The target, an HD domain-containing protein from Eubacteriales: MIAETILRMIEYFNGDGKRINHALKVYSFASTIGEAETLEAEELKNLKLASILHDIGILESEKKYNSSSGKYQELEGPPIAKDLLDGFGLSDASLDRILYLIGNHHSYGKIDGLDFQILVEADFLVNIYEDIMDRGAIESIRKKIFKTTTGLKIFNSMYG

The starting design, a 92-residue minibinder: SIEEEFLGILGPYFEIFYQVFLREMQRAARARAAASGASTDISELSRAEKKRAARKALDFFSDKFEEPNLPETEAEKRAFVDRFLEAYEREQ

The site ran from target residues S68 to E74, across H106, Y108 and F124, to the stretch from N127 to I145. The binder's second helix lay along the later part of that stretch, while its third helix and the following loop reached across to H106 and K71. All structures and binding outcomes described here were computed, and none was measured. Each candidate was compared with the incumbent, the best design up to that point, and mutations always refer to the binder.

## Candidate 1: Y13E

Y13E was expected to hurt greatly and was dropped. The binder's Y13, in a loop, had rested against target Y108 and K144, whereas the glutamate variant could not be placed reliably. An acid might seem a good partner for lysine, but this spot probably needed the broad surface of a ring.

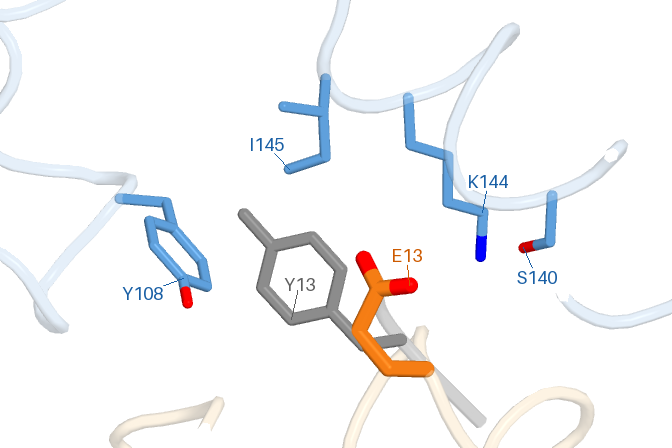
Y13E, with the old side chain in gray, the new one in orange, and target Y108, S140, K144 and I145 in blue. Each close-up shows one of several predicted models, with close polar atoms joined by dashes; only those that persist from model to model count as bonds in the text.

## Candidate 2: P12T

One position earlier, P12T was expected to hurt, so proline stayed. It had only grazed target K144, and the variant gave no dependable complex to inspect. Proline restricts the backbone, so it may have mattered by shaping the loop that presented binder Y13.

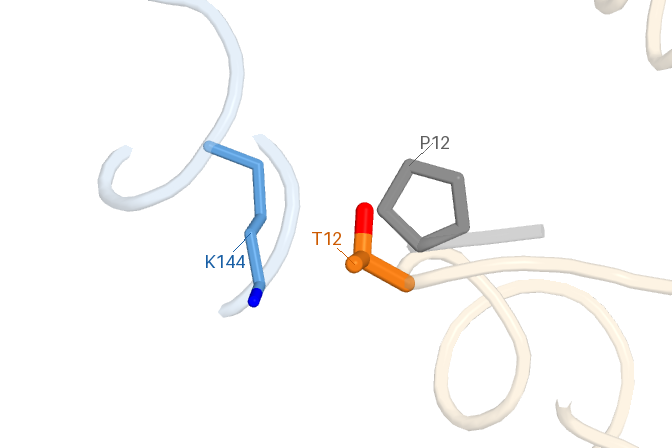
P12T beside target K144.

## Candidate 3: S62N

S62N, in the third helix, was expected to do considerable harm and was rejected. Serine had formed a backbone-to-backbone hydrogen bond with target G70; with asparagine, the binder's placement became uncertain. Asparagine offers the same backbone groups, so that contact alone did not explain the loss.

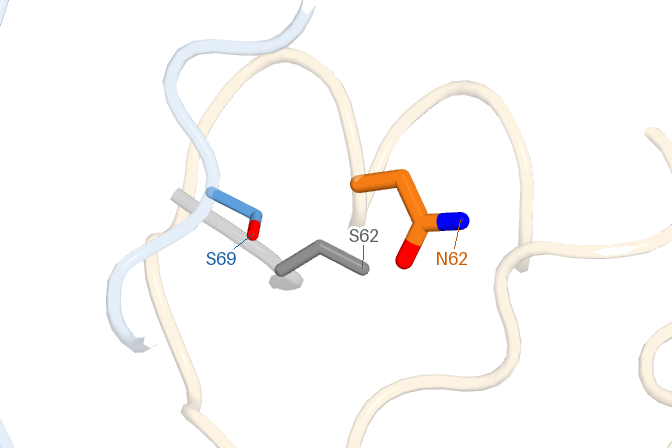
S62N near target S69.

## Candidate 4: E72D

The loop mutation E72D was expected to hurt and was not kept. Binder E72 had leaned on target K71 and formed a salt bridge with it. The variant had no trustworthy bound model, but aspartate keeps the charge on a shorter side chain, which suggested a problem of reach.

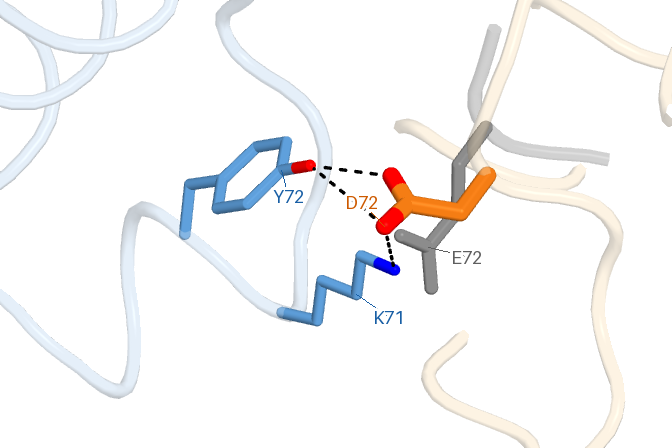
E72D with target K71 and Y72.

## Candidate 5: K64M

A large penalty was predicted for K64M, leaving the starting design as incumbent. This third-helix lysine had hydrogen-bonded to target N127 and paired with D131, while its backbone bonded to target H106 and Y108. Methionine has a similar shape without the charged tip. Losing that polar end was a plausible cause, although the variant's binding geometry was unresolved.

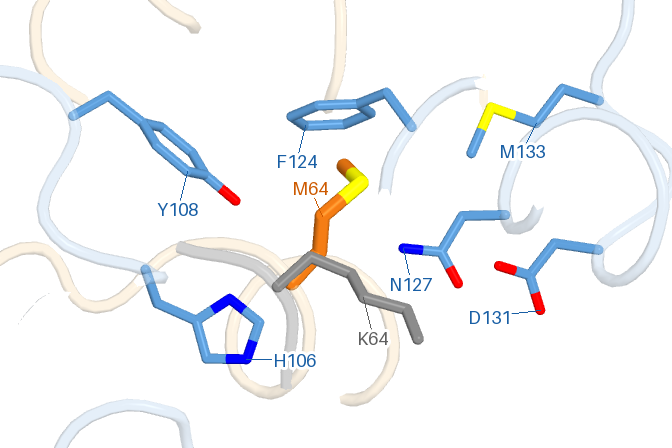
K64M laid onto the earlier design's pose, among target H106, Y108, F124, N127, D131 and M133.

## Candidate 6: Q19N/E66A

Q19N/E66A was expected to help greatly and became the incumbent. In the second helix, N19 kept the glutamine's contact with target G136 and A137, adding hydrogen bonds to the G136 backbone and to S140. In the loop, E66 had lain against target K71, E74 and H106, placing acid next to acid. A66 removed that pairing, touched target G70 and H106, and preserved the backbone bond to H106. Binder E15 also gained a salt bridge with target K143.

Relief of repulsion and better hydrogen bonding were both reasonable explanations, but neither mutation was tested alone.

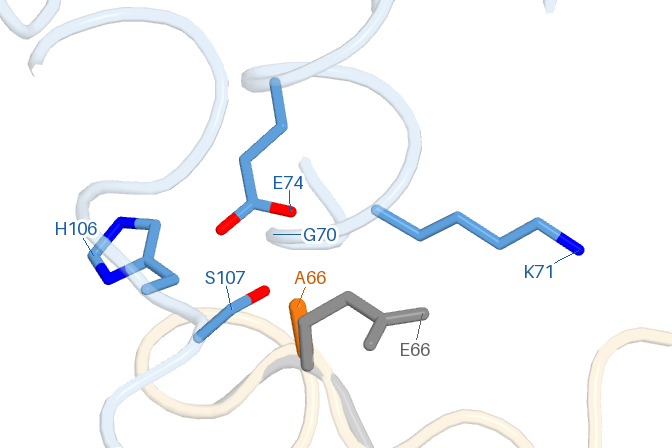
E66A among target G70, K71, E74, H106 and S107.

## Candidate 7: I16L/K64R

Together, I16L/K64R were expected to hurt, and both were discarded. In the second helix, leucine retained isoleucine's contact with target S140 and I141 but exchanged K144 for A137. Arginine kept the backbone bonds and the salt bridge to target D131, yet lost N127. Binder R27 also gave up a hydrogen bond to the target I132 backbone. Either substitution could have spoiled the fit despite conserving the chemistry.

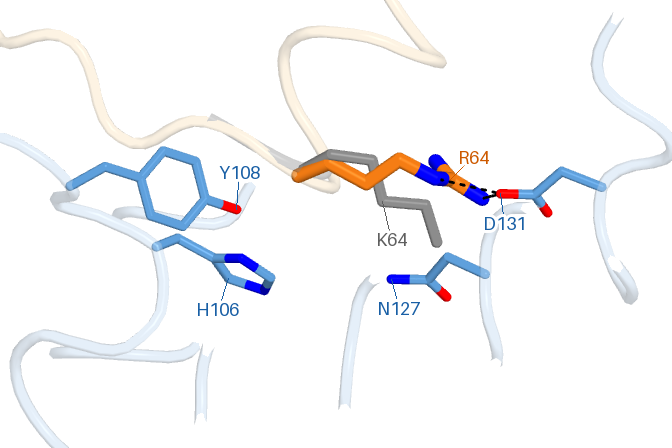
K64R with target H106, Y108, N127 and D131.

## Candidate 8: E15T

E15T was expected to make little difference, so the incumbent stood. This second-helix position traded its salt bridge with target K143 for a hydrogen bond to S140, and binder R27 lost its bond to target I132. The new polar contact may have roughly offset the losses.

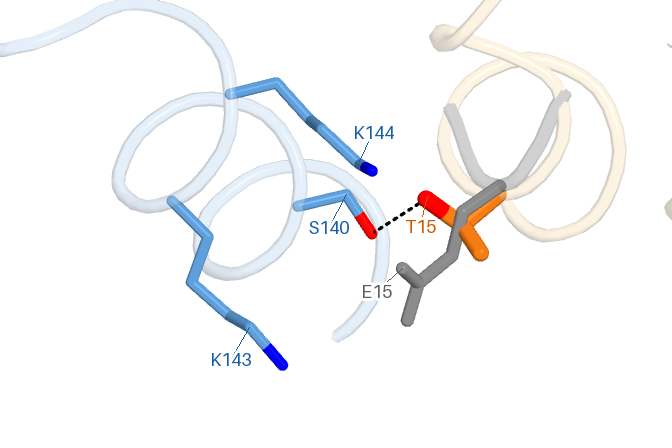
E15T alongside target S140, K143 and K144.

## Candidate 9: F65Y

F65Y was expected to hurt badly and went no further. Both rings, in the loop after the third helix, sat against target Y108 and F124, although binder E15 lost its salt bridge to target K143. The contacts did not account for so large an effect. One possibility was that the added hydroxyl entered a snug, nonpolar space without a bonding partner.

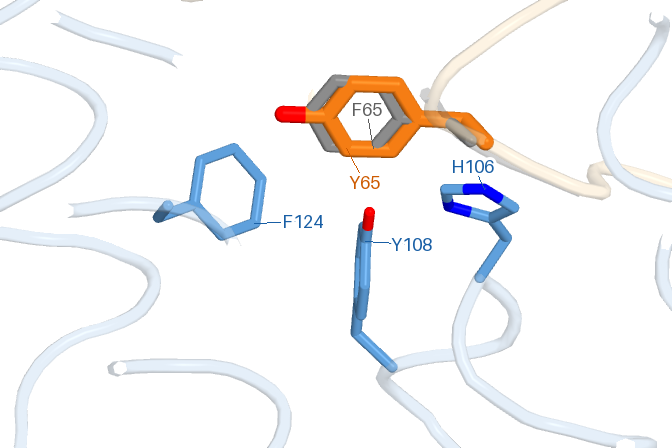
F65Y against target H106, Y108 and F124.

## Candidate 10: E5F/Y13G

Severe harm was expected from E5F/Y13G, which was set aside. E5, in the first helix, had made no lasting contact with the target, while Y13 had touched target Y108 and K144. No reliable arrangement emerged for the pair. Removal of the ring was the likelier cause, given Y13E, but a contribution from E5F could not be excluded.

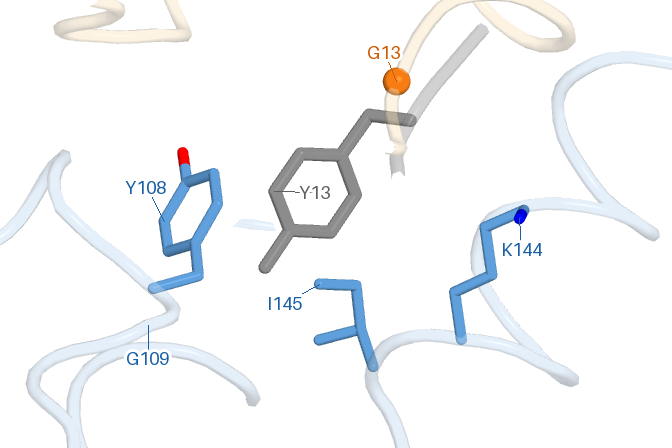
Y13G with target Y108, G109, K144 and I145.

## Candidate 11: S62T

S62T was predicted to be about neutral, and serine was retained. Threonine preserved the backbone hydrogen bond with target G70. Set beside S62N, this hinted that a short hydroxyl-bearing side chain suited the local structure better than an amide, though the two were tried on different incumbents.

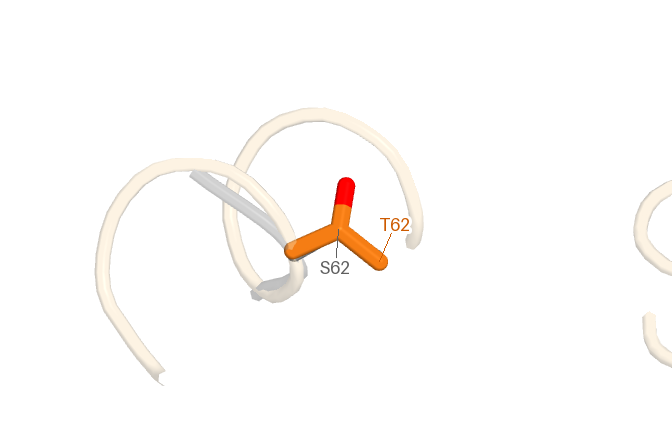
S62T, with no target residue near enough to be drawn.

## Candidate 12: Q26R

Q26R was expected to help and was carried forward. Glutamine at this second-helix position had no consistent target partner, whereas arginine formed a salt bridge with target D134. Its length and positive charge probably extended the interface to that acid. Elsewhere, binder R23 gained contact with target M133, and binder N19 lost its hydrogen bond to target S140.

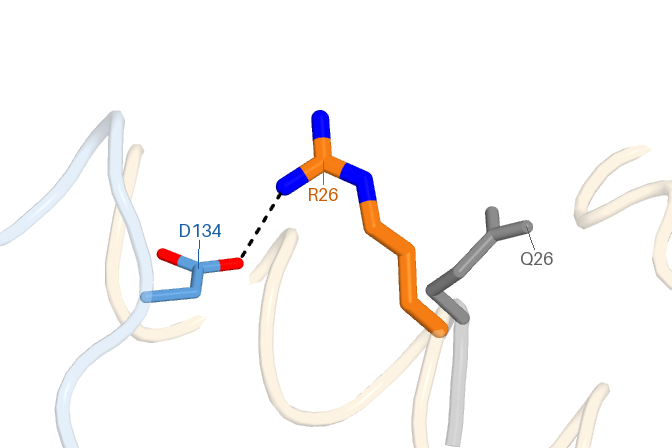
Q26R and target D134.

## Candidate 13: F65Y

On the new incumbent, F65Y was again expected to hurt greatly, and phenylalanine remained. The ring still met target Y108 and F124, but this time binder I16 lost target K144 and binder R23 lost target M133. A repeated penalty with different side effects pointed toward the hydroxyl itself.

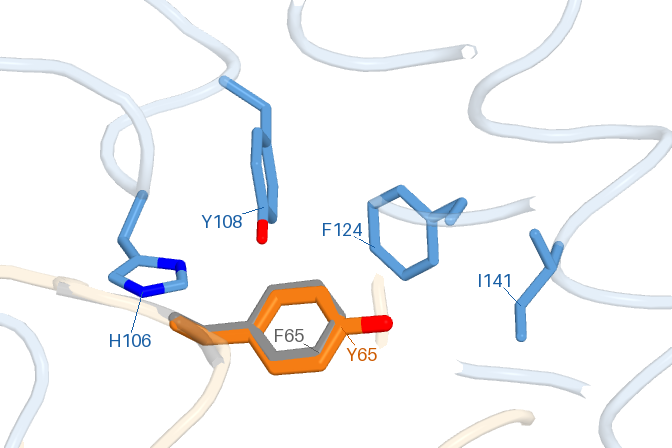
F65Y among target H106, Y108, F124 and I141.

## Candidate 14: E15Y/R26H

E15Y/R26H was expected to hurt and was not adopted. Where glutamate had touched target S140 and paired with K143, tyrosine merely brushed S140. Histidine lost the bridge to target D134 without finding another partner. Binder N19 regained its bond to target S140, while binder I16 and R23 parted from target K144 and M133, respectively. Losing the arginine plausibly contributed, given Q26R, but the effects were not separated.

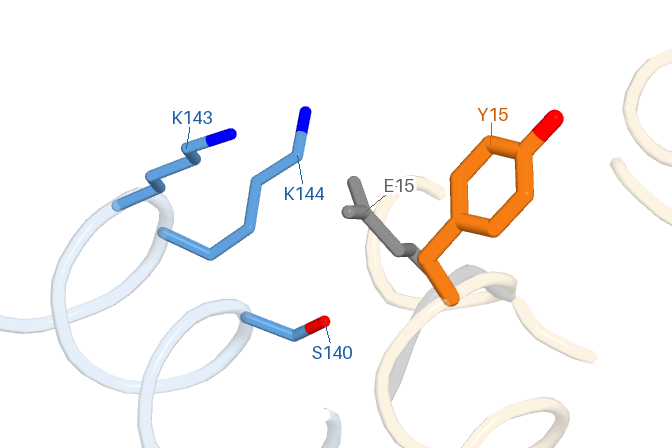
E15Y near target S140, K143 and K144.

## Candidate 15: I16Y/N19T

The incumbent also held against I16Y/N19T, which was expected to hurt. Tyrosine kept contact with target I141, reached M133 and A137, and made a backbone hydrogen bond to S140, but left K144. Threonine touched target G136 and A137 as asparagine had. Binder R23 lost its contacts with target D131 and M133, and binder D63 its bond to target Q73. The bulky ring may have shifted the helix, though N19T could have shared the blame.

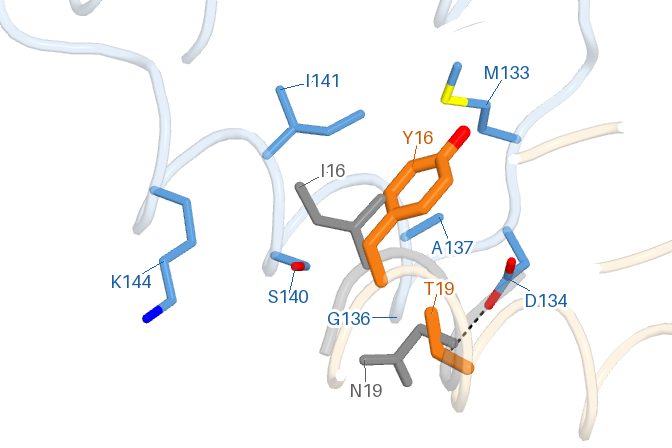
I16Y/N19T with target M133, D134, G136, A137, S140, I141 and K144.

## Candidate 16: Y13F/E72S

Y13F/E72S was expected to weaken binding, and neither mutation was kept. Phenylalanine maintained the tyrosine's contacts with target Y108 and K144, while serine reduced the salt bridge with target K71 to a glancing touch. Binder E15 and N19 gained hydrogen bonds to target S140, and binder R23 lost target M133. The missing bridge was the more visible explanation, but the tyrosine hydroxyl might also have mattered.

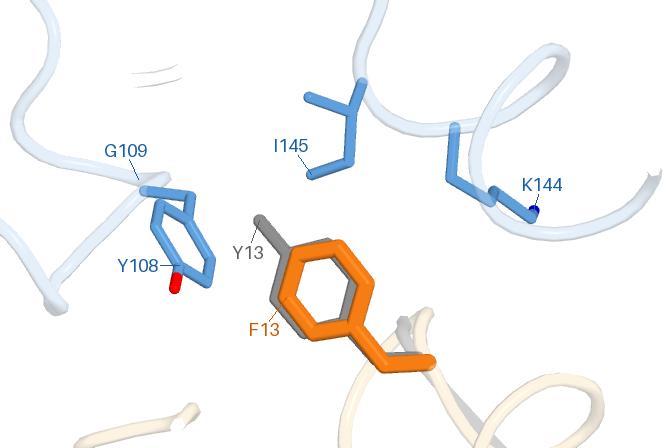
Y13F beside target Y108, G109, K144 and I145.

## Candidate 17: R23M

R23M, in the second helix, was expected to help and joined the incumbent. Methionine gave up arginine's hydrogen bonds to the backbone of target D131 and I132 while staying against M133 and D134. Binder E15 gained packing with target K143 and K144, as did binder N19 with target S140. Target D131, however, lost its contact with binder F60 and its salt bridge with binder K64.

A flexible nonpolar chain may have suited target M133 better, or eased the crowding of positive charge near binder R26 and R27.

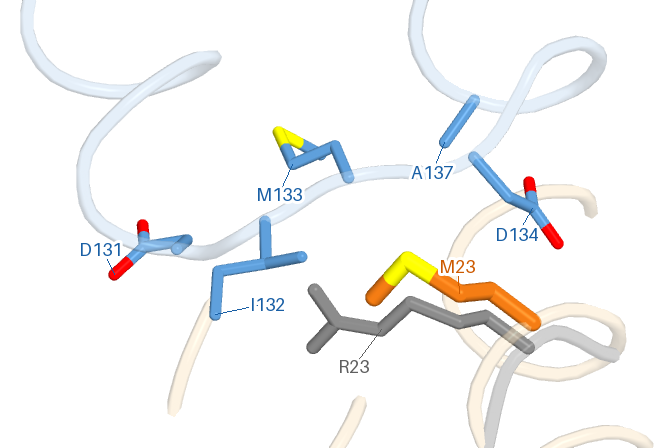
R23M with target D131, I132, M133, D134 and A137.

## Candidate 18: Y13Q/I16L

Y13Q/I16L was expected to hurt substantially and was rejected. Tyrosine had rested on target Y108 and I145, but glutamine only skimmed K144 and I145. Leucine lost target K144 and I145 while gaining A137 and a backbone bond to S140. Binder E15 and N19 lost packing too, although binder K64 recovered its bridge to target D131. Poorer coverage around target Y108 and I145 probably mattered, with neither mutation isolated as the cause.

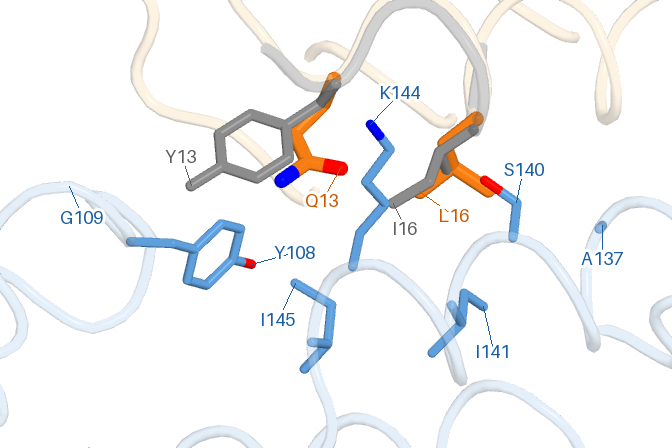
Y13Q/I16L among target Y108, G109, A137, S140, I141, K144 and I145.

## The final design

The best design carried Q19N/R23M/Q26R/E66A and was predicted to bind far better than the start, with a confidently modelled interface.

Its sequence: SIEEEFLGILGPYFEIFYNVFLMEMRRAARARAAASGASTDISELSRAEKKRAARKALDFFSDKFAEPNLPETEAEKRAFVDRFLEAYEREQ

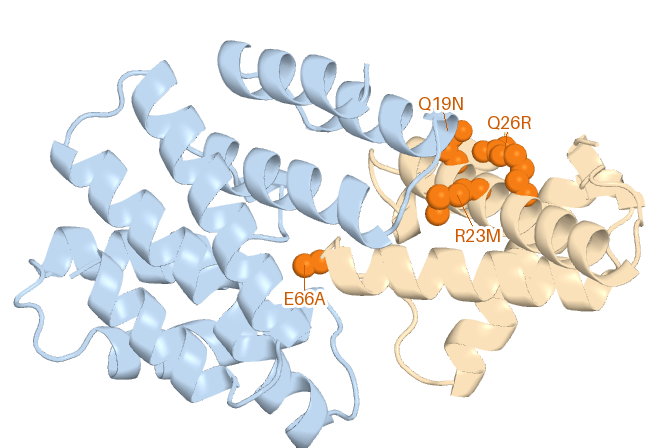
The whole final complex, with the target in pale blue, the binder in pale orange and side chains that differ from the start as orange spheres.

## What the target wanted

The predictions favored aromatic residues against target Y108: tyrosine at binder position 13 and phenylalanine at 65, the latter also meeting target F124. Isoleucine at binder position 16 covered target S140, I141, K144 and I145, although its alternatives were tried only in pairs.

Binder residues 62 to 66 supplied backbone hydrogen bonds to target G70, Q73, H106 and Y108. Here the favored side chains were serine or threonine at 62, lysine at 64 to reach target N127, and alanine at 66, whose predicted benefit was shared with asparagine at 19. Binder F60, D63 and R27 also contacted the target but were never varied.

Elsewhere, the predictions favored methionine at binder position 23 beside target M133, and long, complementary charges: binder R26 for target D134 and binder E72 for target K71. Position 15 accepted glutamate or threonine.

The clearest things to avoid in the binder were losing the ring at 13, adding a hydroxyl at 65, and placing methionine at 64 or asparagine at 62. Threonine in place of P12 and shortening E72 carried smaller predicted costs, and an acid facing target E74 remained a likely liability.